Engineer: The target is a DUF4258 domain-containing protein from Candidatus Woesearchaeota: MMNIRIIKITPATVLKVFDKHNVLQEEIEQALRNGRPRIRTAGAEQYVAIGKAKDRHLTIFFRYDASTKEAEITTAYPSSEKQIKAYKKR

The starting antibody Fv is: VH: EVQLVESGPALVKPTQTLTLTCSFSGFSESTSGFDVSWIRQPPGKALEWLALINFNGTSAYITYSSSLKTRLTISKDTSKSQVVLTMTNMDPVDTATYYCARRGKDKKLLPGNYALWGRGTLVTVSS VL: QPVLTQPPSASGTPGQRVTISCSGSSSNTKYFIDSWYQQVPGTAPKLLIYGDDKRPSGVPDRFSGSKSATSASLAISGLQSEDEADYYCAAVYLRPEPYAVFGGGTKLTVL

Predicted structure:
């Protein structure tokens, strides 16, 4: 069980995910804080979460520092139907 | 070369609905950074941002000025390379030049950095 | 909505350096002032400065920008008669969603 104390996202990433994927910073934070995220490793030092924001599920990629409990967001996009089905079977 | 052109009526009566069209050419609508904003300027006064549509090829994110939100609708007509703004219940205080604007091709620009502007269209609201 | 305050007017003589200030509220984590526009009367605004101090292609290097946390400044060196125009600062919001806010504008007169 991963404890995320701080969610870090740079202004450049905020604008990139908005521009490319129409995803808001507020949605990313809601999905990770209160969206019952299911988190898996996506490689060395990288993780993927699927969690629910108010209106939809998001797939969120981040790096995690266990010593500081900080998650640094690298990208996010709306979850596909296949990803949502996998999320709900858990 | 990229061009933006506003079109719509020059005169509107109070209470009528204004419909403005921003037509654009010279770049792909589906490329990253496709955003169009509407900005107005009453004669002799400051610029006022109205609305934004950000389109990623399949869906759009839309936001409005909080003070005008209930009167504004913005949409994209994917078949015509156009963005349409509708403003209901026009009043003489809404007399202004209306501009459409967007970020342009430079990826260093942020969504609110308007590098490309139309020439503007004057809308007078008068009985 | 934040208010971006600019002096209503400024003036200078050809060849001089003129600065135009822009300030917002004392502390704000939801937006940043990052851009300036020039508007010659009867024409559309033109982007002069973005990202605090960067110039789009075609903007002369005599236009420069600087910024602190809640304020920004546009400087025009080597003032020319064609610089007589209105100048607007602008901020970009990040939360809850991206949008722009413009300052009240500064009318620059070249004497």
């Amino acid at each position: 069980m991963m404890n995320i104390r701080i969610i870090k996202i740079t202004p450049a990433t905020v604008l990139k995910v908005f521009d490319k994927h129409n995803v808001l910073q507020e949605e990313i934070e809601q999905a990770l804080r209160n969206g019952r995220p299911r988190i898996r490793t996506a490689g060395a030092e990288q993780y993927v979460a699927i969690g629910k924001a108010k209106d939809r599920h998001l797939t969120i990629f981040f790096r995690y520092d266990a010593s500081t409990k900080e998650a640094e967001i690298t990208t996010a996009y709306p979850s596909s139907e296949k990803q949502i089905k996998a999320y709900k079977k858990r | 070369e990229v061009q933006l052109v506003e079109s719509g009526p020059a005169l509107v009566k109070p209470t009528q609905t204004l419909t403005l069209t921003c037509s654009f050419s010279g770049f792909s609508e589906s490329t990253s950074g496709f955003d169009v904003s509407w900005i107005r300027q009453p004669p002799g006064k400051a610029l006022e941002w109205l609305a934004l549509i950000n389109f990623n090829g399949t869906s759009a994110y839309i936001t409005y000025s909080s003070s005008l939100k209930t009167r504004l609708t913005i949409s994209k007509d994917t078949s015509k390379s156009q963005v349409v703004l509708t403003m209901t219940n026009m009043d003489p205080v809404d007399t202004a030049t209306y501009y459409c604007a967007r970020r342009g091709k430079d990826k260093k620009l942020l969504p609110g950095n308007y590098a490309l502007w139309g020439r503007g269209t004057l809308v007078t609201v008068s009985s | 909505q934040p208010v971006l305050t600019q002096p209503p007017s400024a003036s200078g003589t050809p060849g001089q350096r003129v600065t135009i200030s822009c300030s917002g509220s004392s502390s704000n984590t939801k937006y940043f002032i990052d851009s300036w526009y020039q508007q010659v009367p009867g024409t559309a605004p033109k982007l002069l400065i973005y990202g605090d101090d960067k110039r789009p292609s075609g903007v002369p290097d005599r236009f420069s920008g600087s910024k602190s946390a809640t304020s920004a400044s546009l400087a025009i060196s080597g003032l020319q008669s064609e610089d007589e125009a209105d100048y607007y600062c602008a901020a970009v919001y990040l939360r809850p969603e991206p949008y722009a806010v413009f300052g009240g504008g500064t009318k620059l007169t070249v004497l």

Where do they meet?

Analyst: At a mostly helical target patch running from Pro11 to Glu29, with Asn22 and Leu24 in a loop. All structures and outcomes here are computed predictions, not assay measurements. Numbering is sequential along each chain; binder residues carry VH or VL, and the others are the target's.

Engineer: VL Arg95 lies against Gln25 and forms salt bridges with Glu26 and Glu29, while VL Pro98 touches Leu15 and Phe18. What does VL R95Y/P98A do?

Analyst: Predicted binding is weaker than the start's, with no reliable pose. Losing charge pairing or proline's nonpolar contact could contribute.

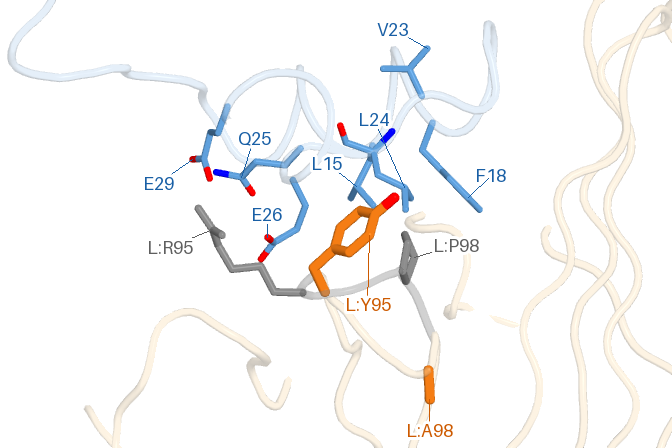
VL R95Y/P98A near Phe18, Glu26 and Glu29, with old side chains gray, new ones orange and target residues blue. In every panel, a dashed line is a polar contact in that particular model; the text goes by what most predictions agree on, which may be fewer bonds.

Engineer: And VH N54D/R103S with VL E97D? VH Asn54 hydrogen-bonds to Asn22 and Phe18's backbone, VH Arg103 pairs with Asp19, and VL Glu97 grazes Leu24.

Analyst: The predicted effect is negative, and the pose uncertain. Adding an acid near Asp19 while removing its positive partner may be unfavorable.

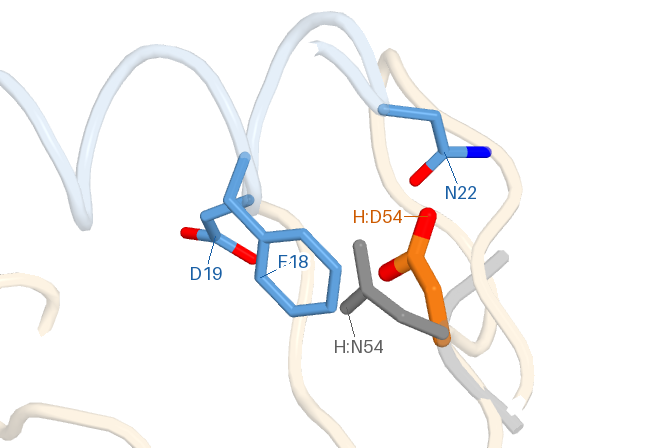
VH N54D beside Phe18, Asp19 and Asn22.

Engineer: What about VH N56G with VL R95S? VH Asn56 hydrogen-bonds to Lys20's backbone, and VL Arg95 holds the glutamates.

Analyst: It underperforms in silico, without a dependable pose. The smaller residues probably cannot maintain those contacts.

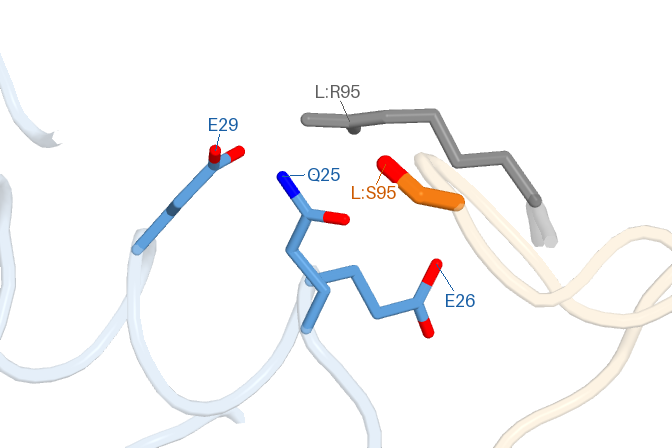
VL R95S facing Gln25, Glu26 and Glu29.

Engineer: VH Tyr61 covers Phe18, Asn22 and Leu24, and VH Asn54 and VL Pro98 also touch Phe18. How does VH N54D/Y61F with VL P98K fare?

Analyst: It is predicted to be harmful, and its placement is unclear. Two new charges around an aromatic ring may be costly.

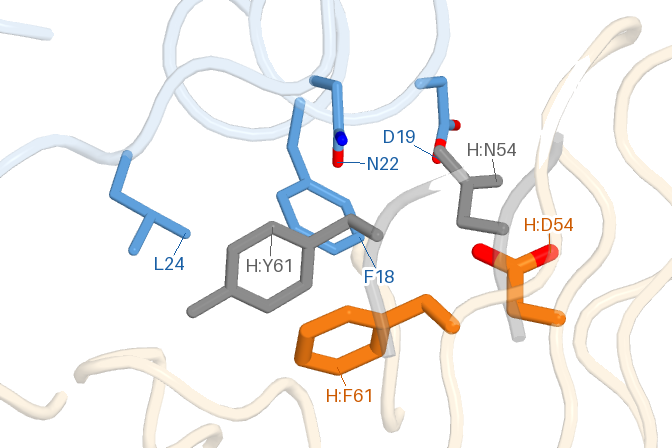
VH N54D/Y61F around Phe18, Asn22 and Leu24.

Engineer: Take VH F34V/L52I with VL R95S. VH Phe34 has no lasting contact, VH Leu52 rests on Phe18, and VL Arg95 pairs with the glutamates.

Analyst: Predicted binding is weaker, with no trustworthy pose. Lost salt bridges or altered packing at Phe18 might be responsible.

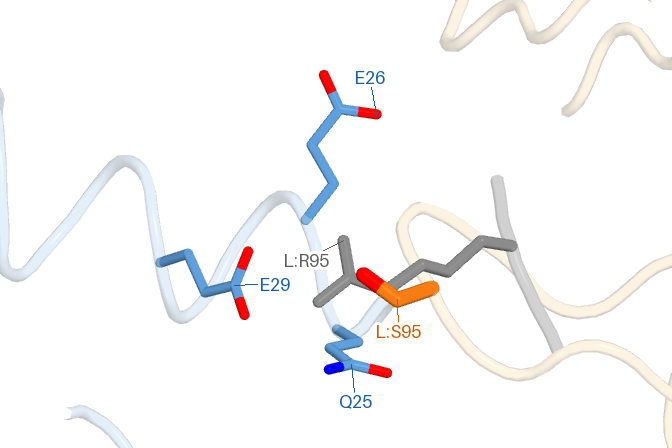
VL R95S shown with Gln25, Glu26 and Glu29.

Engineer: VH Gly33 makes no consistent contact, while VH Asn56 bonds to Lys20's backbone. What follows from VH G33R/N56P?

Analyst: The predicted effect is negative and no clear pose emerges. Proline cannot donate that hydrogen bond, and either mutation could distort its loop.

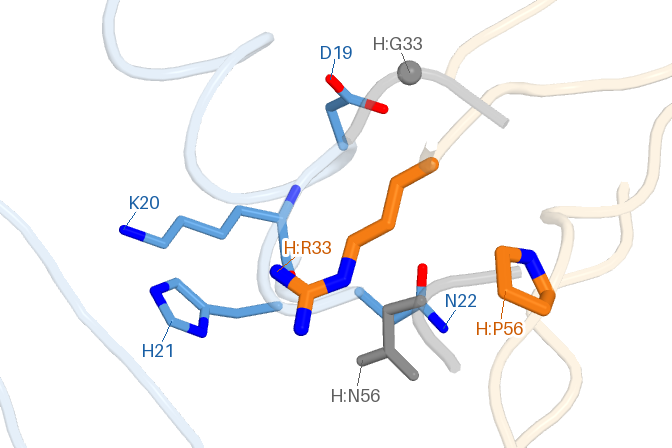
VH G33R/N56P near Asp19, Lys20 and Asn22.

Engineer: How about VH P111A/G112F with VL R95Y? VH Pro111 touches Leu15, VH Gly112 has no regular contact, and VL Arg95 makes its salt bridges.

Analyst: This outperforms the start in silico and becomes the best design so far, so all three carry forward. VH Ala111 gains a backbone hydrogen bond to Asp19, plausibly through the NH that proline lacks. VH Phe112 covers Leu15 and Phe18, and VL Tyr95 lies against Gln25 and Glu26. The added nonpolar burial may outweigh the lost salt bridges and two hydrogen bonds lost at VH Asn54, though no mutation is isolated.

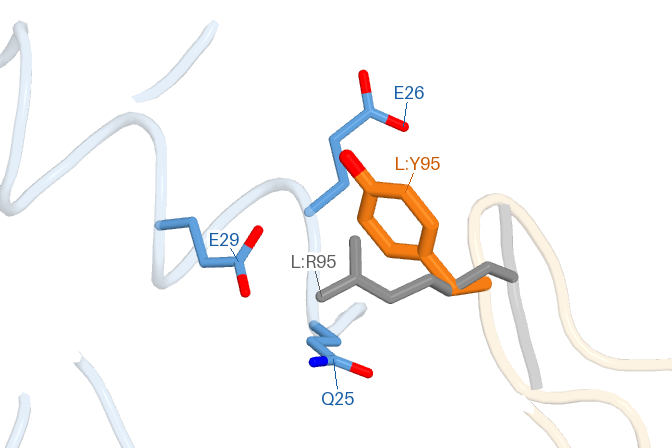
VL R95Y alongside Gln25, Glu26 and Glu29.

Engineer: From there, what if VH F112Q with VL Y95Q replaces the rings on Leu15 and Phe18 and on Gln25 and Glu26?

Analyst: Predicted binding is much weaker, and the pose unresolved. Flexible, polar glutamine is probably a poor cover for Leu15 and Phe18.

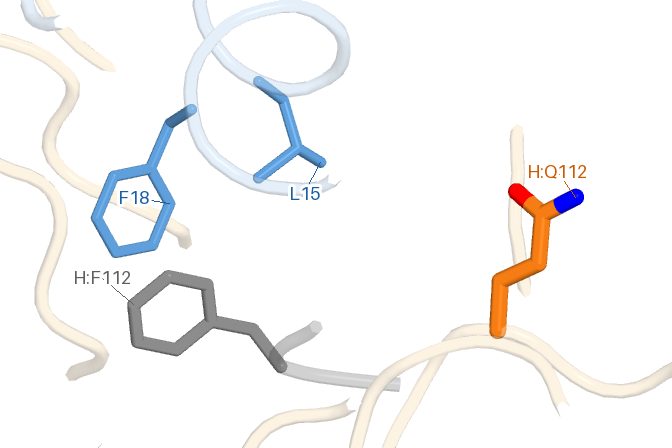
VH F112Q beside Leu15 and Phe18.

Engineer: VH Asn54 now touches Phe18 and bonds to Asn22 and Asp19's backbone, and VH Tyr61 spans Phe18, Asn22 and Leu24. And VH N54K/Y61D?

Analyst: It underperforms the best design so far in silico. VH Lys54 preserves both hydrogen bonds, but VH Asp61 retains only Asn22, suggesting that the lost aromatic packing matters.

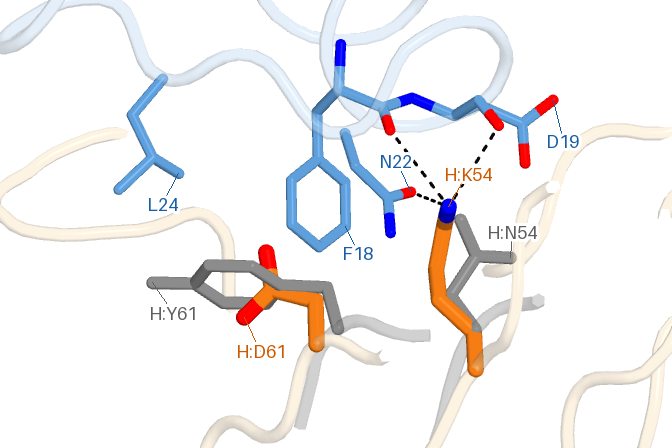
VH N54K/Y61D among Phe18, Asp19, Asn22 and Leu24.

Engineer: Consider VH S59G/F112L with VL Y95N. VH Ser59 bonds twice to Asn22, VH Phe112 covers Leu15 and Phe18, and VL Tyr95 meets Gln25 and Glu26.

Analyst: The combination is predicted to be harmful, with no settled pose. Removing a hydroxyl and two rings may sacrifice both bonding and packing.

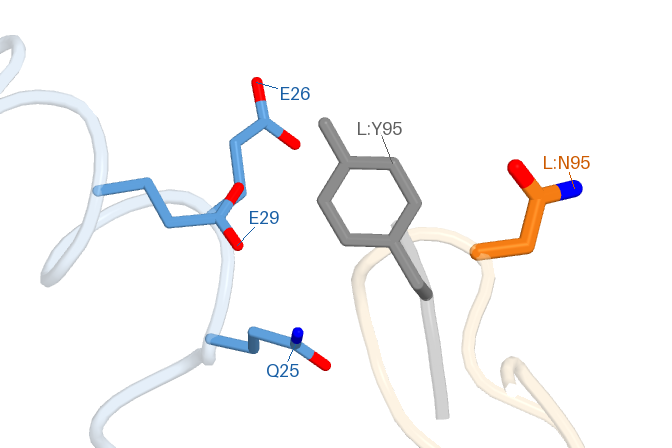
VL Y95N near Gln25, Glu26 and Glu29.

Engineer: What of VL Y95V/P96G/P98L? VL Tyr95 contacts Gln25 and Glu26, VL Pro96 brushes Leu24 and Glu26, and VL Pro98 sits on Phe18 and Leu24.

Analyst: It is predicted to be harmless but no better, so it is not kept. VL Val95 has no persistent contact, VL Gly96 stays peripheral, and VL Leu98 preserves the nonpolar packing. VL Phe32 gains Val14, perhaps offsetting the losses.

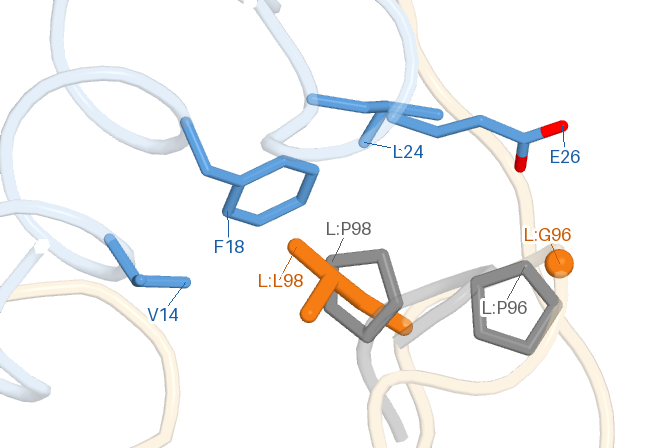
VL P96G/P98L near Phe18, Leu24 and Glu26.

Engineer: VH Arg103 pairs with Asp19 but sits near the like-charged Lys20, and VH Phe112 covers Leu15 and Phe18. What happens with VH R103A/F112M?

Analyst: The predicted effect is strongly negative, with no convincing pose. Any relief from repulsion seems outweighed by losing the salt bridge, the ring, or both.

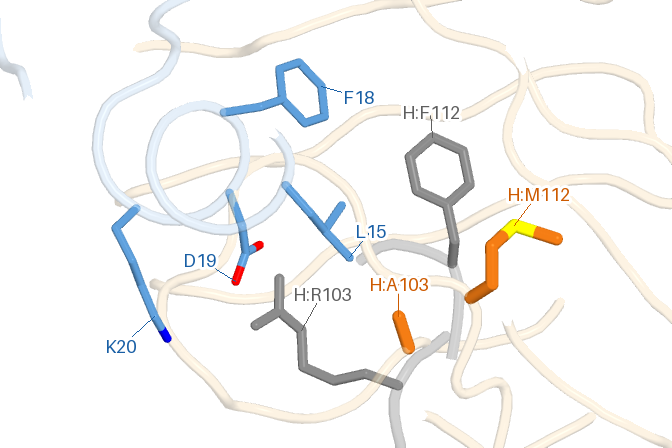
VH R103A/F112M around Leu15, Phe18, Asp19 and Lys20.

Engineer: And VH S59Y with VL Y95N, changing the serine bonded to Asn22 and the tyrosine against Gln25 and Glu26?

Analyst: Predicted binding is weaker and the pose doubtful. Tyrosine may crowd Asn22. Since a design with VL Val95 held level, the missing ring alone need not explain it.

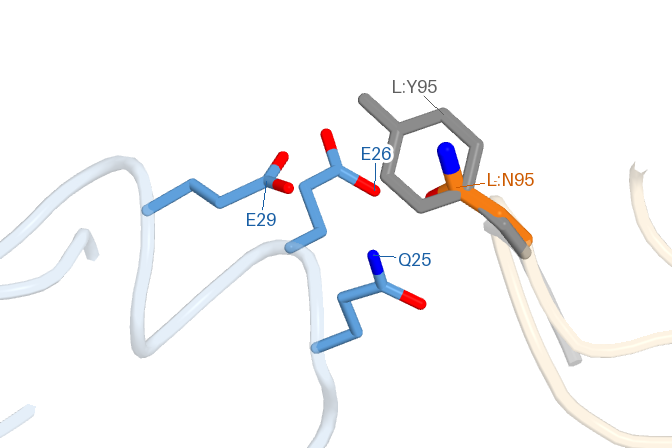
VL Y95N opposite Gln25, Glu26 and Glu29.

Engineer: VH Leu110 rests on Leu15 and Asp19, while VL Pro96 skims Leu24 and Glu26. What does VH L110G with VL P96S give?

Analyst: It is predicted to be very helpful, and both carry forward in the new best design so far. Neither new residue makes much contact, and VH Phe112 loses Leu15. However, VL Phe32 gains Val14, and VL Leu94 gains Phe18 and a backbone-to-backbone hydrogen bond with Gln25. Less bulk or a freer loop may let VL settle closer.

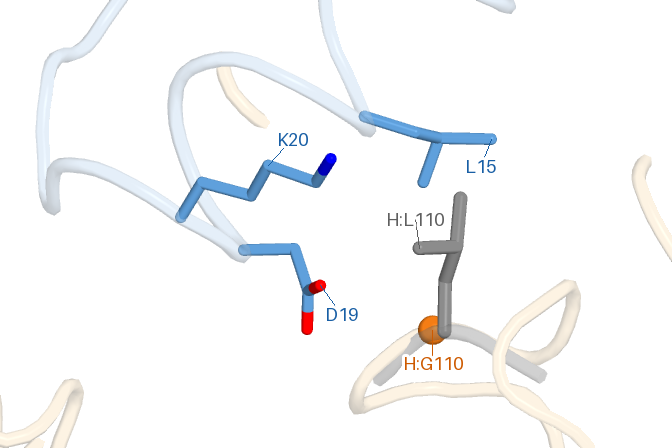
VH L110G beside Leu15, Asp19 and Lys20.

Engineer: How does VH N56I with VL S96P/P98A compare? VH Asn56 touches Lys20 and bonds to its backbone, VL Ser96 grazes Leu24 and Glu26, and VL Pro98 contacts Phe18 and Leu24.

Analyst: It underperforms by a wide margin in silico. VH Ile56 touches Lys20, His21 and Asn22 without the hydrogen bond, VL Pro96 stays marginal, and VL Ala98 loses Leu24. The Asp19 salt bridge and VL Leu94's bond to Gln25 also vanish. New hydrogen bonds elsewhere apparently do not compensate.

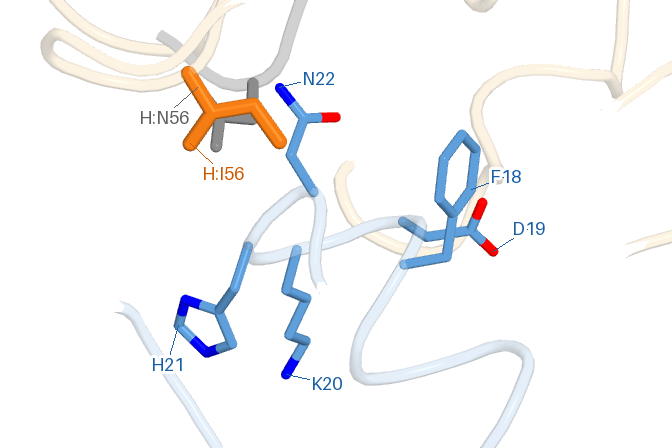
VH N56I near Lys20, His21 and Asn22.

Engineer: Which design is best overall?

Analyst: The one with VH L110G/P111A/G112F and VL R95Y/P96S, whose interface is confidently modelled and whose predicted binding is much stronger than the start's: VH: EVQLVESGPALVKPTQTLTLTCSFSGFSESTSGFDVSWIRQPPGKALEWLALINFNGTSAYITYSSSLKTRLTISKDTSKSQVVLTMTNMDPVDTATYYCARRGKDKKLGAFNYALWGRGTLVTVSS VL: QPVLTQPPSASGTPGQRVTISCSGSSSNTKYFIDSWYQQVPGTAPKLLIYGDDKRPSGVPDRFSGSKSATSASLAISGLQSEDEADYYCAAVYLYSEPYAVFGGGTKLTVL

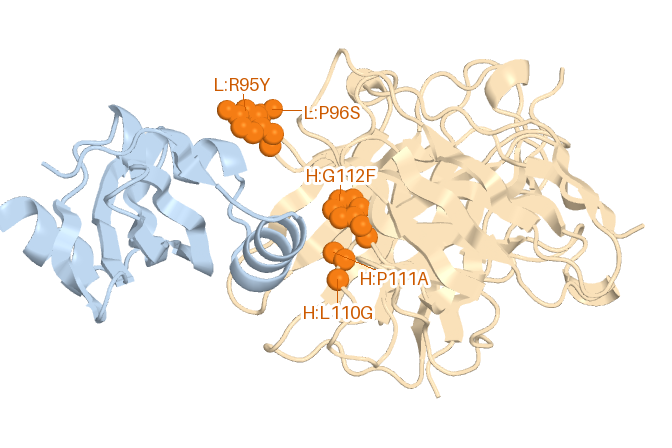
The final complex, with the target pale blue, the binder pale orange and side chains differing from the start as orange spheres.

Engineer: What does this target want from a binder?

Analyst: The predictions favor nonpolar and aromatic side chains around Phe18, supplied by VH Leu52, VH Tyr61, VH Phe112, VL Leu94 and VL Pro98, with VL Phe32 covering Pro11, Val14 and Leu15. They favor polar partners nearby: VH Asn54 and VH Ser59 for Asn22, VH Asn56 for Lys20's backbone, and VH Arg103 and VH Ala111's backbone for Asp19. The glutamates need no positive partner, as VL Tyr95 lies against both and hydrogen-bonds to Glu29. Small residues at VH 110 and VL 96 are favored as a pair.

The predictions argue against acids at VH 54 or VH 61, and against removing VH Arg103, VH Phe112 or the hydrogen-bonding side chains at VH 56 and VH 59. Every design combines mutations, so each single-position preference remains an inference.